The binder covers a patch of a DUF4440 domain-containing protein from Niabella where a helix lies beside a strand. Hydrophobic side chains line the seam between the two, with polar and positively charged ones around them.

Target sequence: MLLSMSVLAGQAQRGDVQQIQALMTQQVTAWNQGNLAAFMGTYWNSDSLLFVGKNGVTYGWQSTLDNYRKNYPTKDEMGQLKFTLLKIQALGTGFYNVVGKWQLTRKMGDLQGHFTLVLKKISGSWKIIQDHSS

The starting design is a helical minibinder of 94 residues: SLEELNEKIEPVTKEYAEKFKELYKNGPTEEQAEELIKEVAEKLKEIKDEEPEDPDIVSYSVMMNFSSALGGDSKEYFEELMEFIEGAMEVVDQ

This is the structural model for those sequences.
């Protein structure tokens, strides 16, 4: 009874950190299903989205999606994604910084790197507004 | 280290992902959910005590490893899984 009340109360009072943890898990789940549309849903759908990658800066949600499609055209190339979060830090009301490691397990060879994300709460949902991945 | 934490968490989450799925396919009673939460929390607490890390990082590591162990089923049970992990981590952090 106490744990059931605590679980229900926890869902009703889920904080920003828990929502951000869930967002990051949802993004990985979408990638591992080969669903780039759902994966991109975690990003701010705006021309002002900023993605900093190995080869430079991409401006905008659509250009970012186009680059993912170009660089990972098949499920084999997408592989299996895992995140290891290293820091979840509030930057003020409605803003978070998240630092982590990404790992892709793939038949043609594993890839890995790190990311720093700026997240903003937009219309009740957390969205990635800036992603620096290397 | 966080790497050692994740290595220790992985087998626990694999075991309890199967138990979670079996229990939750038909809607558990409160007592059934509480029992499973306490079981997994006990094992996770041992790991946390051996590999101390930031609680928010530990809870995400548990969440990520559970989601990975469930694979495609993680989408179907997403809210139930989040509630389950939150419950377990509340026990761990006591």
């Amino acid at each position: 009874m106490l744990l059931s009340m605590s679980v229900l109360a926890g869902q009703a009072q889920r904080g920003d950190v828990q929502q951000i943890q869930a967002l990051m898990t949802q993004q990985v789940t979408a990638w591992n299903q080969g669903n780039l549309a759902a994966f991109m849903g975690t990003y701010w759908n705006s021309d002002s989205l900023l993605f900093v990658g190995k080869n430079g800066v991409t401006y905008g949600w659509q250009s970012t999606l186009d680059n993912y499609r170009k660089n990972y055209p098949t499920k084999d190339e997408m592989g299996q994604l895992k995140f290891t979060l290293l820091k979840i830090q509030a930057l003020g009301t409605g803003f978070y910084n998240v630092v982590g490691k990404w790992q892709l397990t793939r038949k043609m060879g594993d890839l890995q790197g790190h990311f720093t994300l700026v997240l903003k709460k937009i219309s009740g949902s957390w969205k990635i507004i800036q992603d620096h991945s290397s | 280290s966080l790497e050692e934490l994740n290595e220790k968490i992985e087998p626990v989450t694999k075991e309890y992902a199967e138990k979670f799925k079996e229990l939750y396919k038909n809607g558990p009673t409160e007592e059934q959910a509480e029992e499973l939460i306490k079981e997994v929390a006990e094992k996770l607490k041992e790991i946390k005590d051996e590999e101390p890390e930031d609680p928010d990082i530990v809870s995400y590591s548990v969440m990520m490893n559970f989601s990975s162990a469930l694979g495609g089923d993680s989408k179907e049970y997403f809210e139930e899984l989040m509630e389950f992990i939150e419950g377990a981590m509340e026990v761990v952090d006591q």

All structures and outcomes here are computational predictions about the interface, and none has been measured. Each trial alters the incumbent, the best design so far, and is compared with it. Substitutions are always in the binder.

What happens to binding when the binder carries Ser59→Phe/Met63→Tyr? Both sit on helix 3, where Ser59 hydrogen-bonds to the target's Gln21 and Met63 rests against target Gln21 and Thr25.

Result: Predicted binding deteriorates sharply. No reliable bound arrangement emerges, so the new contacts are unknown. Two aromatic rings may be too bulky this close to the target helix.

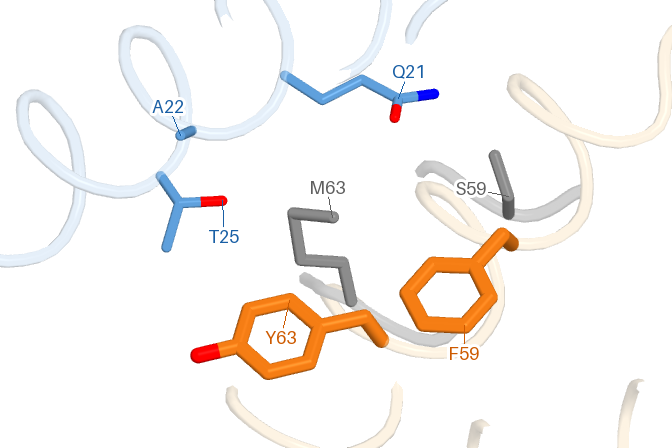
Ser59→Phe/Met63→Tyr, with old side chains in gray, new ones in orange, and target Gln21, Ala22 and Thr25 in blue. Here and below, any dashes link polar atoms that lie close in one sampled model; the description keeps to bonds found in a majority of the models.

With Ser68→Leu, is binding tightened or loosened? Ser68, on helix 3, makes no lasting contact with the target.

Result: Tightened greatly, by the prediction, and this becomes the incumbent. Leu68 lies against target Lys82, probably covering the hydrocarbon stretch of the lysine that serine could not reach. The binder's Asn65 also gains a hydrogen bond to that lysine, and its Met82 now meets target Arg14 and Ala22.

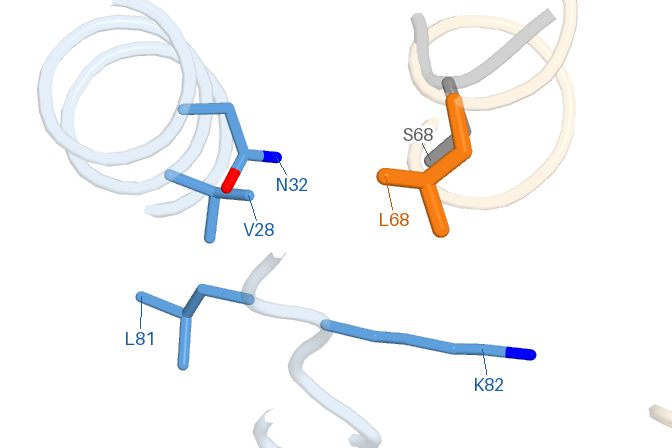
Ser68→Leu with target Val28, Asn32, Leu81 and Lys82.

Should Asn65→Tyr/Phe78→His be avoided? Asn65 on helix 3 hydrogen-bonds to target Lys82, while Phe78 on helix 4 covers target Ala22, Thr25 and Gln26.

Result: Yes, computed binding drops steeply. Tyr65 keeps the hydrogen bond and leans on the lysine, but His78 retains only Ala22. The binder's Glu79 and Glu86 also lose contacts with target Arg14. The smaller, more polar histidine is a plausible cause, though the pair cannot be separated.

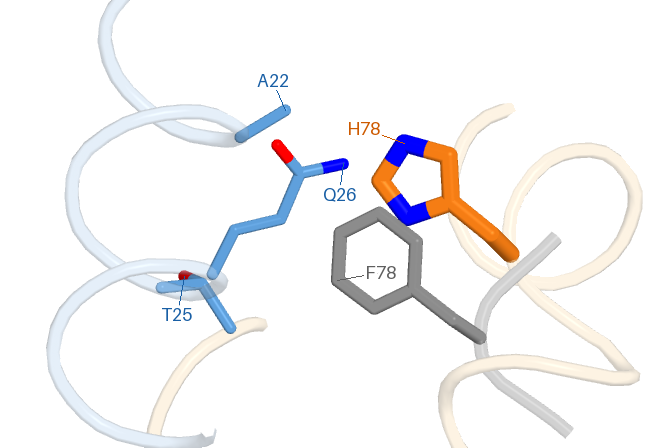
Phe78→His with target Ala22, Thr25 and Gln26.

How does binding respond to Asp56→Tyr/Leu68→Trp? On helix 3, Asp56 touches target Val17 and makes a backbone hydrogen bond to target Gln21, while Leu68 rests on target Lys82.

Result: Binding is expected to deteriorate badly. Both rings keep the old contacts, with Tyr56 adding target Arg14 and Trp68 adding target Gln80 and Leu81. Elsewhere, the binder's Met64 loses target Thr25, its Phe78 loses target Ala22, and its Glu79 loses a salt bridge to Arg14. The added bulk seems to buy local contacts at the expense of overall fit.

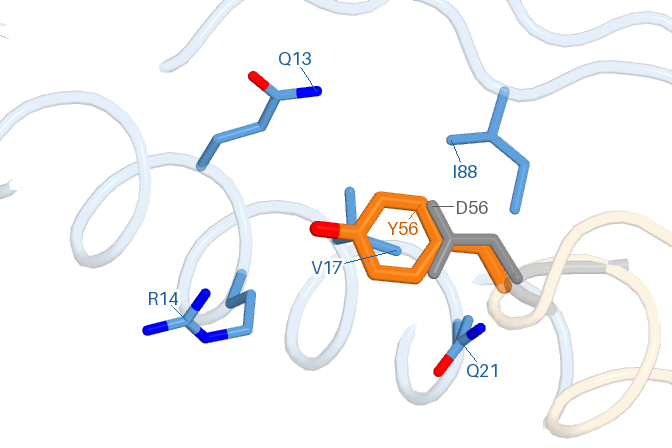
Asp56→Tyr with target Arg14, Val17, Gln21 and Ile88.

Does Asn6→Asp/Tyr60→Phe tighten or loosen binding? Asn6 on helix 1 only grazes target Lys82 and Thr84. Tyr60 on helix 3 sits in the seam, among target Gln21, Met24, Phe83 and Leu85.

Result: Modelled binding tightens, and both substitutions join the incumbent. Asp6 forms a salt bridge with Lys82, and Phe60 keeps the tyrosine's neighbours. The gain could come from the charge pair, from removing a hydroxyl in largely nonpolar surroundings, or from both.

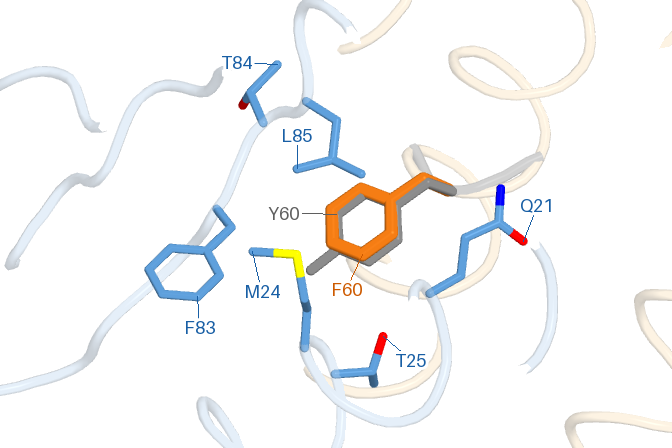
Tyr60→Phe with target Gln21, Met24, Phe83 and Leu85.

Is Leu2→Gln/Met82→Tyr a pair to avoid? Leu2 on helix 1 lies against target Thr84 and Leu86, and Met82 on helix 4 against target Arg14 and Ala22.

Result: Yes, predicted binding drops. Gln2 stays on Leu86 and hydrogen-bonds to its backbone but leaves Thr84, while Tyr82 keeps only Arg14. The binder's Met63 loses target Gln21, and its Glu86 loses a salt bridge to Arg14. The new hydrogen bond apparently cannot repay these losses.

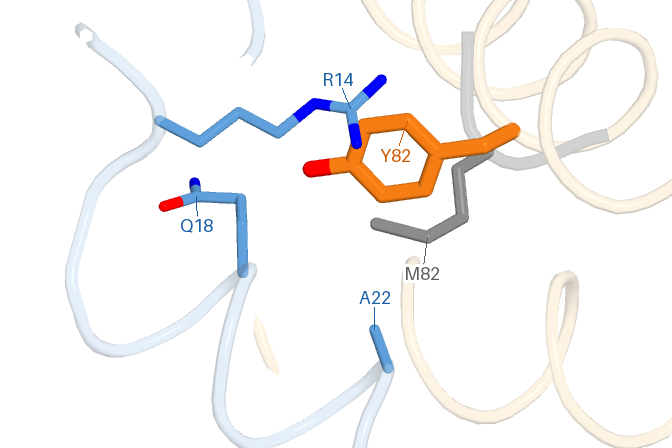
Met82→Tyr with target Arg14, Gln18 and Ala22.

What happens to binding with Met63→Arg/Phe78→Met? Both original residues lie on the target helix, Met63 at its Gln21 and Thr25, and Phe78 at its Ala22, Thr25 and Gln26.

Result: Computed binding deteriorates severely. Arg63 keeps the same partners, but Met78 finds no stable contact. The binder's Met64 also loses Thr25, and its Glu79 and Met82 lose their hold on target Arg14. Removing the ring may unseat helix 4, although the charge at 63 could also hurt.

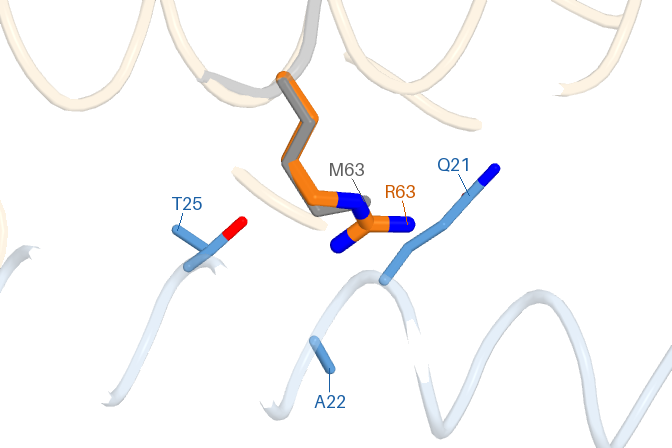
Met63→Arg with target Gln21, Ala22 and Thr25.

With Met64→Gln, is binding tightened or loosened? From helix 3, Met64 spans the seam, touching target Thr25, Val28, Lys82 and Phe83.

Result: Loosened, according to the prediction. Gln64 keeps the strand contacts and hydrogen-bonds to the backbone of Phe83, but gives up the helix side. The binder's Met63 gains target Ala22 as its Met82 loses it, and its Ser67 loses a hydrogen bond to target Thr29. Glutamine is close to methionine in size, which suggests that hydrophobicity matters here.

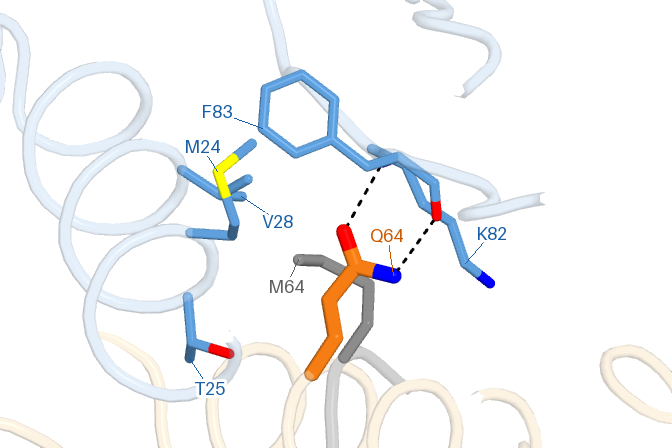
Met64→Gln with target Thr25, Val28, Lys82 and Phe83.

Should Ser59→Asp/Leu68→Asn be avoided? In the incumbent, Ser59 hydrogen-bonds to target Gln21 and Leu68 lies along target Lys82.

Result: Yes, expected binding plunges. The binder cannot be placed on the target with confidence, so contacts offer no explanation. Asparagine may forfeit leucine's nonpolar packing, and aspartate may bring a charge into a cramped spot.

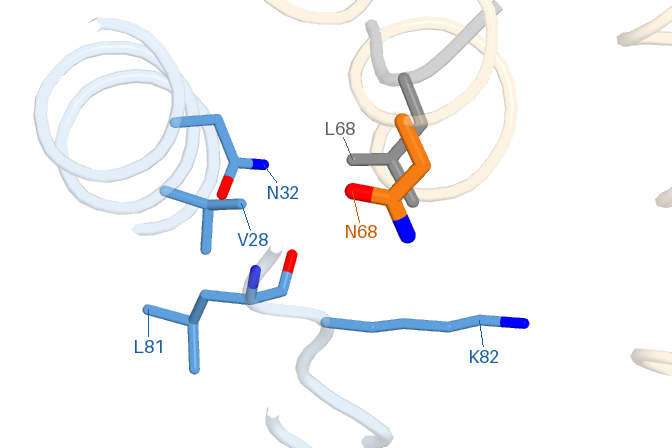
Leu68→Asn with target Val28, Asn32, Leu81 and Lys82.

What does Leu2→Ile/Ser59→Gly do to binding? Leu2 touches Thr84 and Leu86 on the target strand, and Ser59 hydrogen-bonds to Gln21 on the target helix.

Result: Predicted binding improves, and both substitutions are carried forward. Ile2 touches only Leu86, and Gly59 hardly reaches Gln21, so the contacts do not explain the gain. The serine's hydrogen bond appears dispensable, and the earlier phenylalanine and aspartate trials fit a preference for something small at 59.

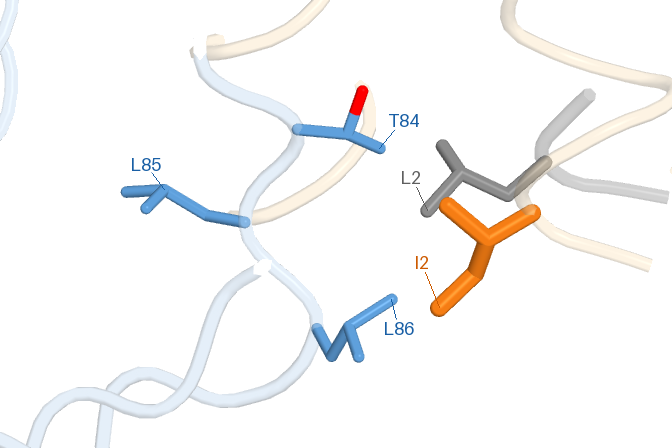
Leu2→Ile with target Thr84, Leu85 and Leu86.

Is binding tighter or looser with Met63→Asp/Met64→Gln? Met63 rests on target Gln21 and Thr25, and Met64 now on target Thr25, Val28 and Phe83.

Result: Much looser, as modelled. Asp63 has no consistent partner, Gln64 keeps only Val28, and the binder shifts. Its helix 1 gains contacts, including a salt bridge from Glu10 to target Lys82, while its Phe78 and Met82 lose some packing. Two polar side chains probably cannot replace the methionines' hydrophobic surface.

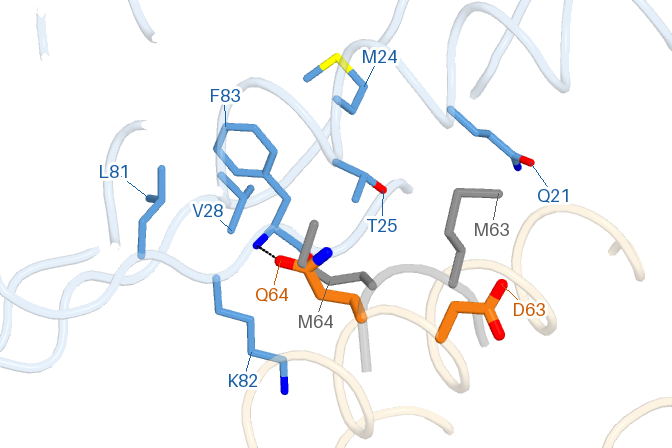
Met63→Asp/Met64→Gln with target Gln21, Thr25, Val28 and Phe83.

Should Phe78→Leu be avoided? In this incumbent, Phe78 lies against target Ala22 and Gln26.

Result: Yes, computed binding drops. Leu78 merely brushes target Thr25, and the binder moves: Ile2 trades target Leu86 for Thr84, Ile57 loses target Ile88, and Met82 loses target Ala22. Hydrophobicity alone seems insufficient at 78, where the reach and flat face of the phenyl ring probably count.

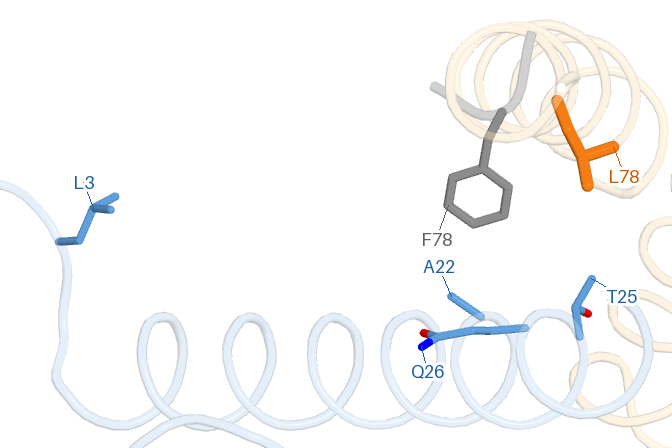
Phe78→Leu with target Ala22, Thr25 and Gln26.

What happens to binding when the binder carries Lys75→Met? Lys75, on helix 4, only skims target Gln33.

Result: Binding is predicted to stay about level, so the incumbent stands. Met75 settles against target Thr29, but this peripheral contact may be too exposed to add much.

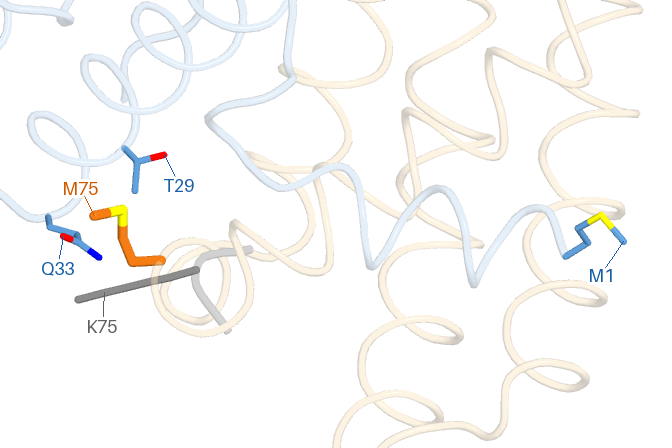
Lys75→Met with target Met1, Thr29 and Gln33.

With Lys75→Met/Ile85→Thr, is binding tightened or loosened? Lys75 is just within reach of target Gln33, and Ile85, also on helix 4, has no persistent target contact.

Result: Seemingly neither, in the prediction, and the pair is not kept. Met75 again meets target Thr29, while Thr85 stays clear of the target. The binder's Phe60, Phe78 and Glu86 pick up target Thr84, Thr25 and Gln18 respectively, with no evident benefit.

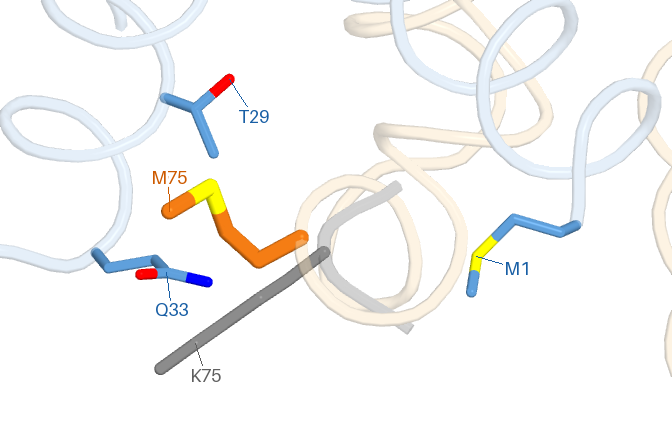
Lys75→Met beside target Met1, Thr29 and Gln33.

Is Glu79→Asp a substitution to avoid? Glu79 on helix 4 forms a salt bridge with target Arg14.

Result: Not necessarily; it is computed to be neutral, and the incumbent stays. The shorter Asp79 scarcely reaches the arginine, while the binder's Met63 gains target Ala22. The bridge may be worth little because it is exposed to water, or because the binder's Glu86 also pairs with Arg14.

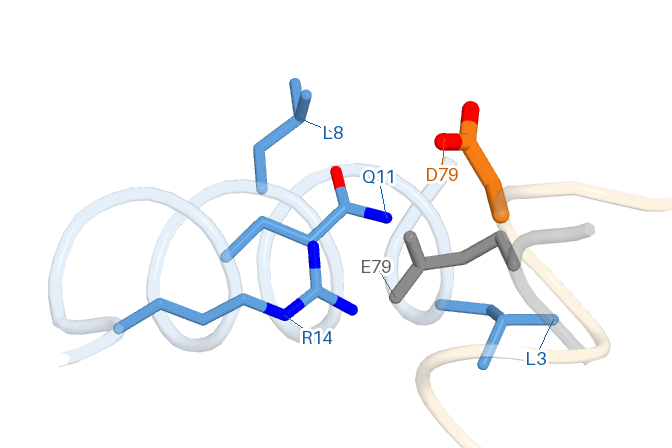
Glu79→Asp with target Leu8, Gln11 and Arg14.

How does binding respond to Lys75→Met/Glu86→Ala? Lys75 grazes target Gln33, while Glu86 on helix 4 lies against target Arg14 and forms a salt bridge with it.

Result: Modelled binding stays roughly level, and neither substitution is kept. Met75 touches target Thr29, and Ala86 leaves the arginine, just brushing target Gln18. Since Lys75→Met alone is neutral, this salt bridge also looks expendable.

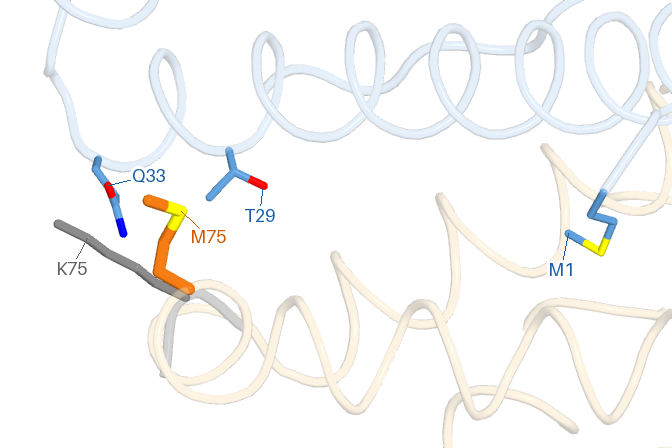
Lys75→Met near target Met1, Thr29 and Gln33.

Does Ile57→Trp/Phe60→Tyr tighten or loosen binding? Ile57 on helix 3 lies along the target strand from Leu85 to Ile88, and Phe60 sits among target Gln21, Met24, Phe83 and Leu85.

Result: Predicted binding loosens drastically, with no dependable complex to inspect. Earlier incumbents accommodate tyrosine at 60, so suspicion falls mainly on tryptophan, which may be too large to fit against the strand.

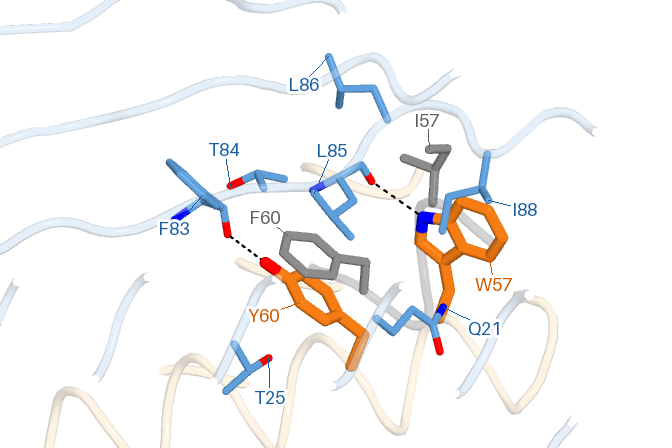
Ile57→Trp/Phe60→Tyr with target Gln21, Phe83, Leu85, Leu86 and Ile88.

The best design overall carries Leu2→Ile/Asn6→Asp/Ser59→Gly/Tyr60→Phe/Ser68→Leu. It is predicted to bind far better than the start, through a confidently modelled interface.

Final sequence: SIEELDEKIEPVTKEYAEKFKELYKNGPTEEQAEELIKEVAEKLKEIKDEEPEDPDIVGFSVMMNFSLALGGDSKEYFEELMEFIEGAMEVVDQ

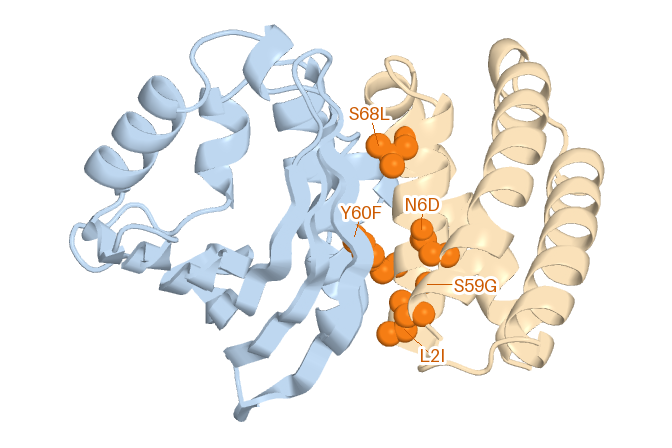
The whole final complex, with the target in pale blue, the binder in pale orange, and side chains that differ from the start as orange spheres.

Against this target, the predictions favor a hydrophobic face on binder helix 3: Ile57 along the strand, Phe60 and Met64 in the seam, Met63 on the helix, and Leu68 against target Lys82. Single substitutions support the choices at 64 and 68. Binder Asp6 and Asn65 give that lysine polar partners, and Ile2 covers target Leu86. A small residue seems to suit position 59, though the evidence at 2, 6, 59 and 60 comes from pairs.

On binder helix 4, the predictions favor phenylalanine at 78, with Met82 packing nearby. Positions 75 and 85 tolerate the changes tried, and either glutamate facing target Arg14 can be replaced individually. They argue against glutamine at 64 and leucine, histidine or methionine at 78. Less certainly, because these came only in pairs, they also disfavor charges at 59 or 63 and large rings at 56, 57, 59, 63 or 68.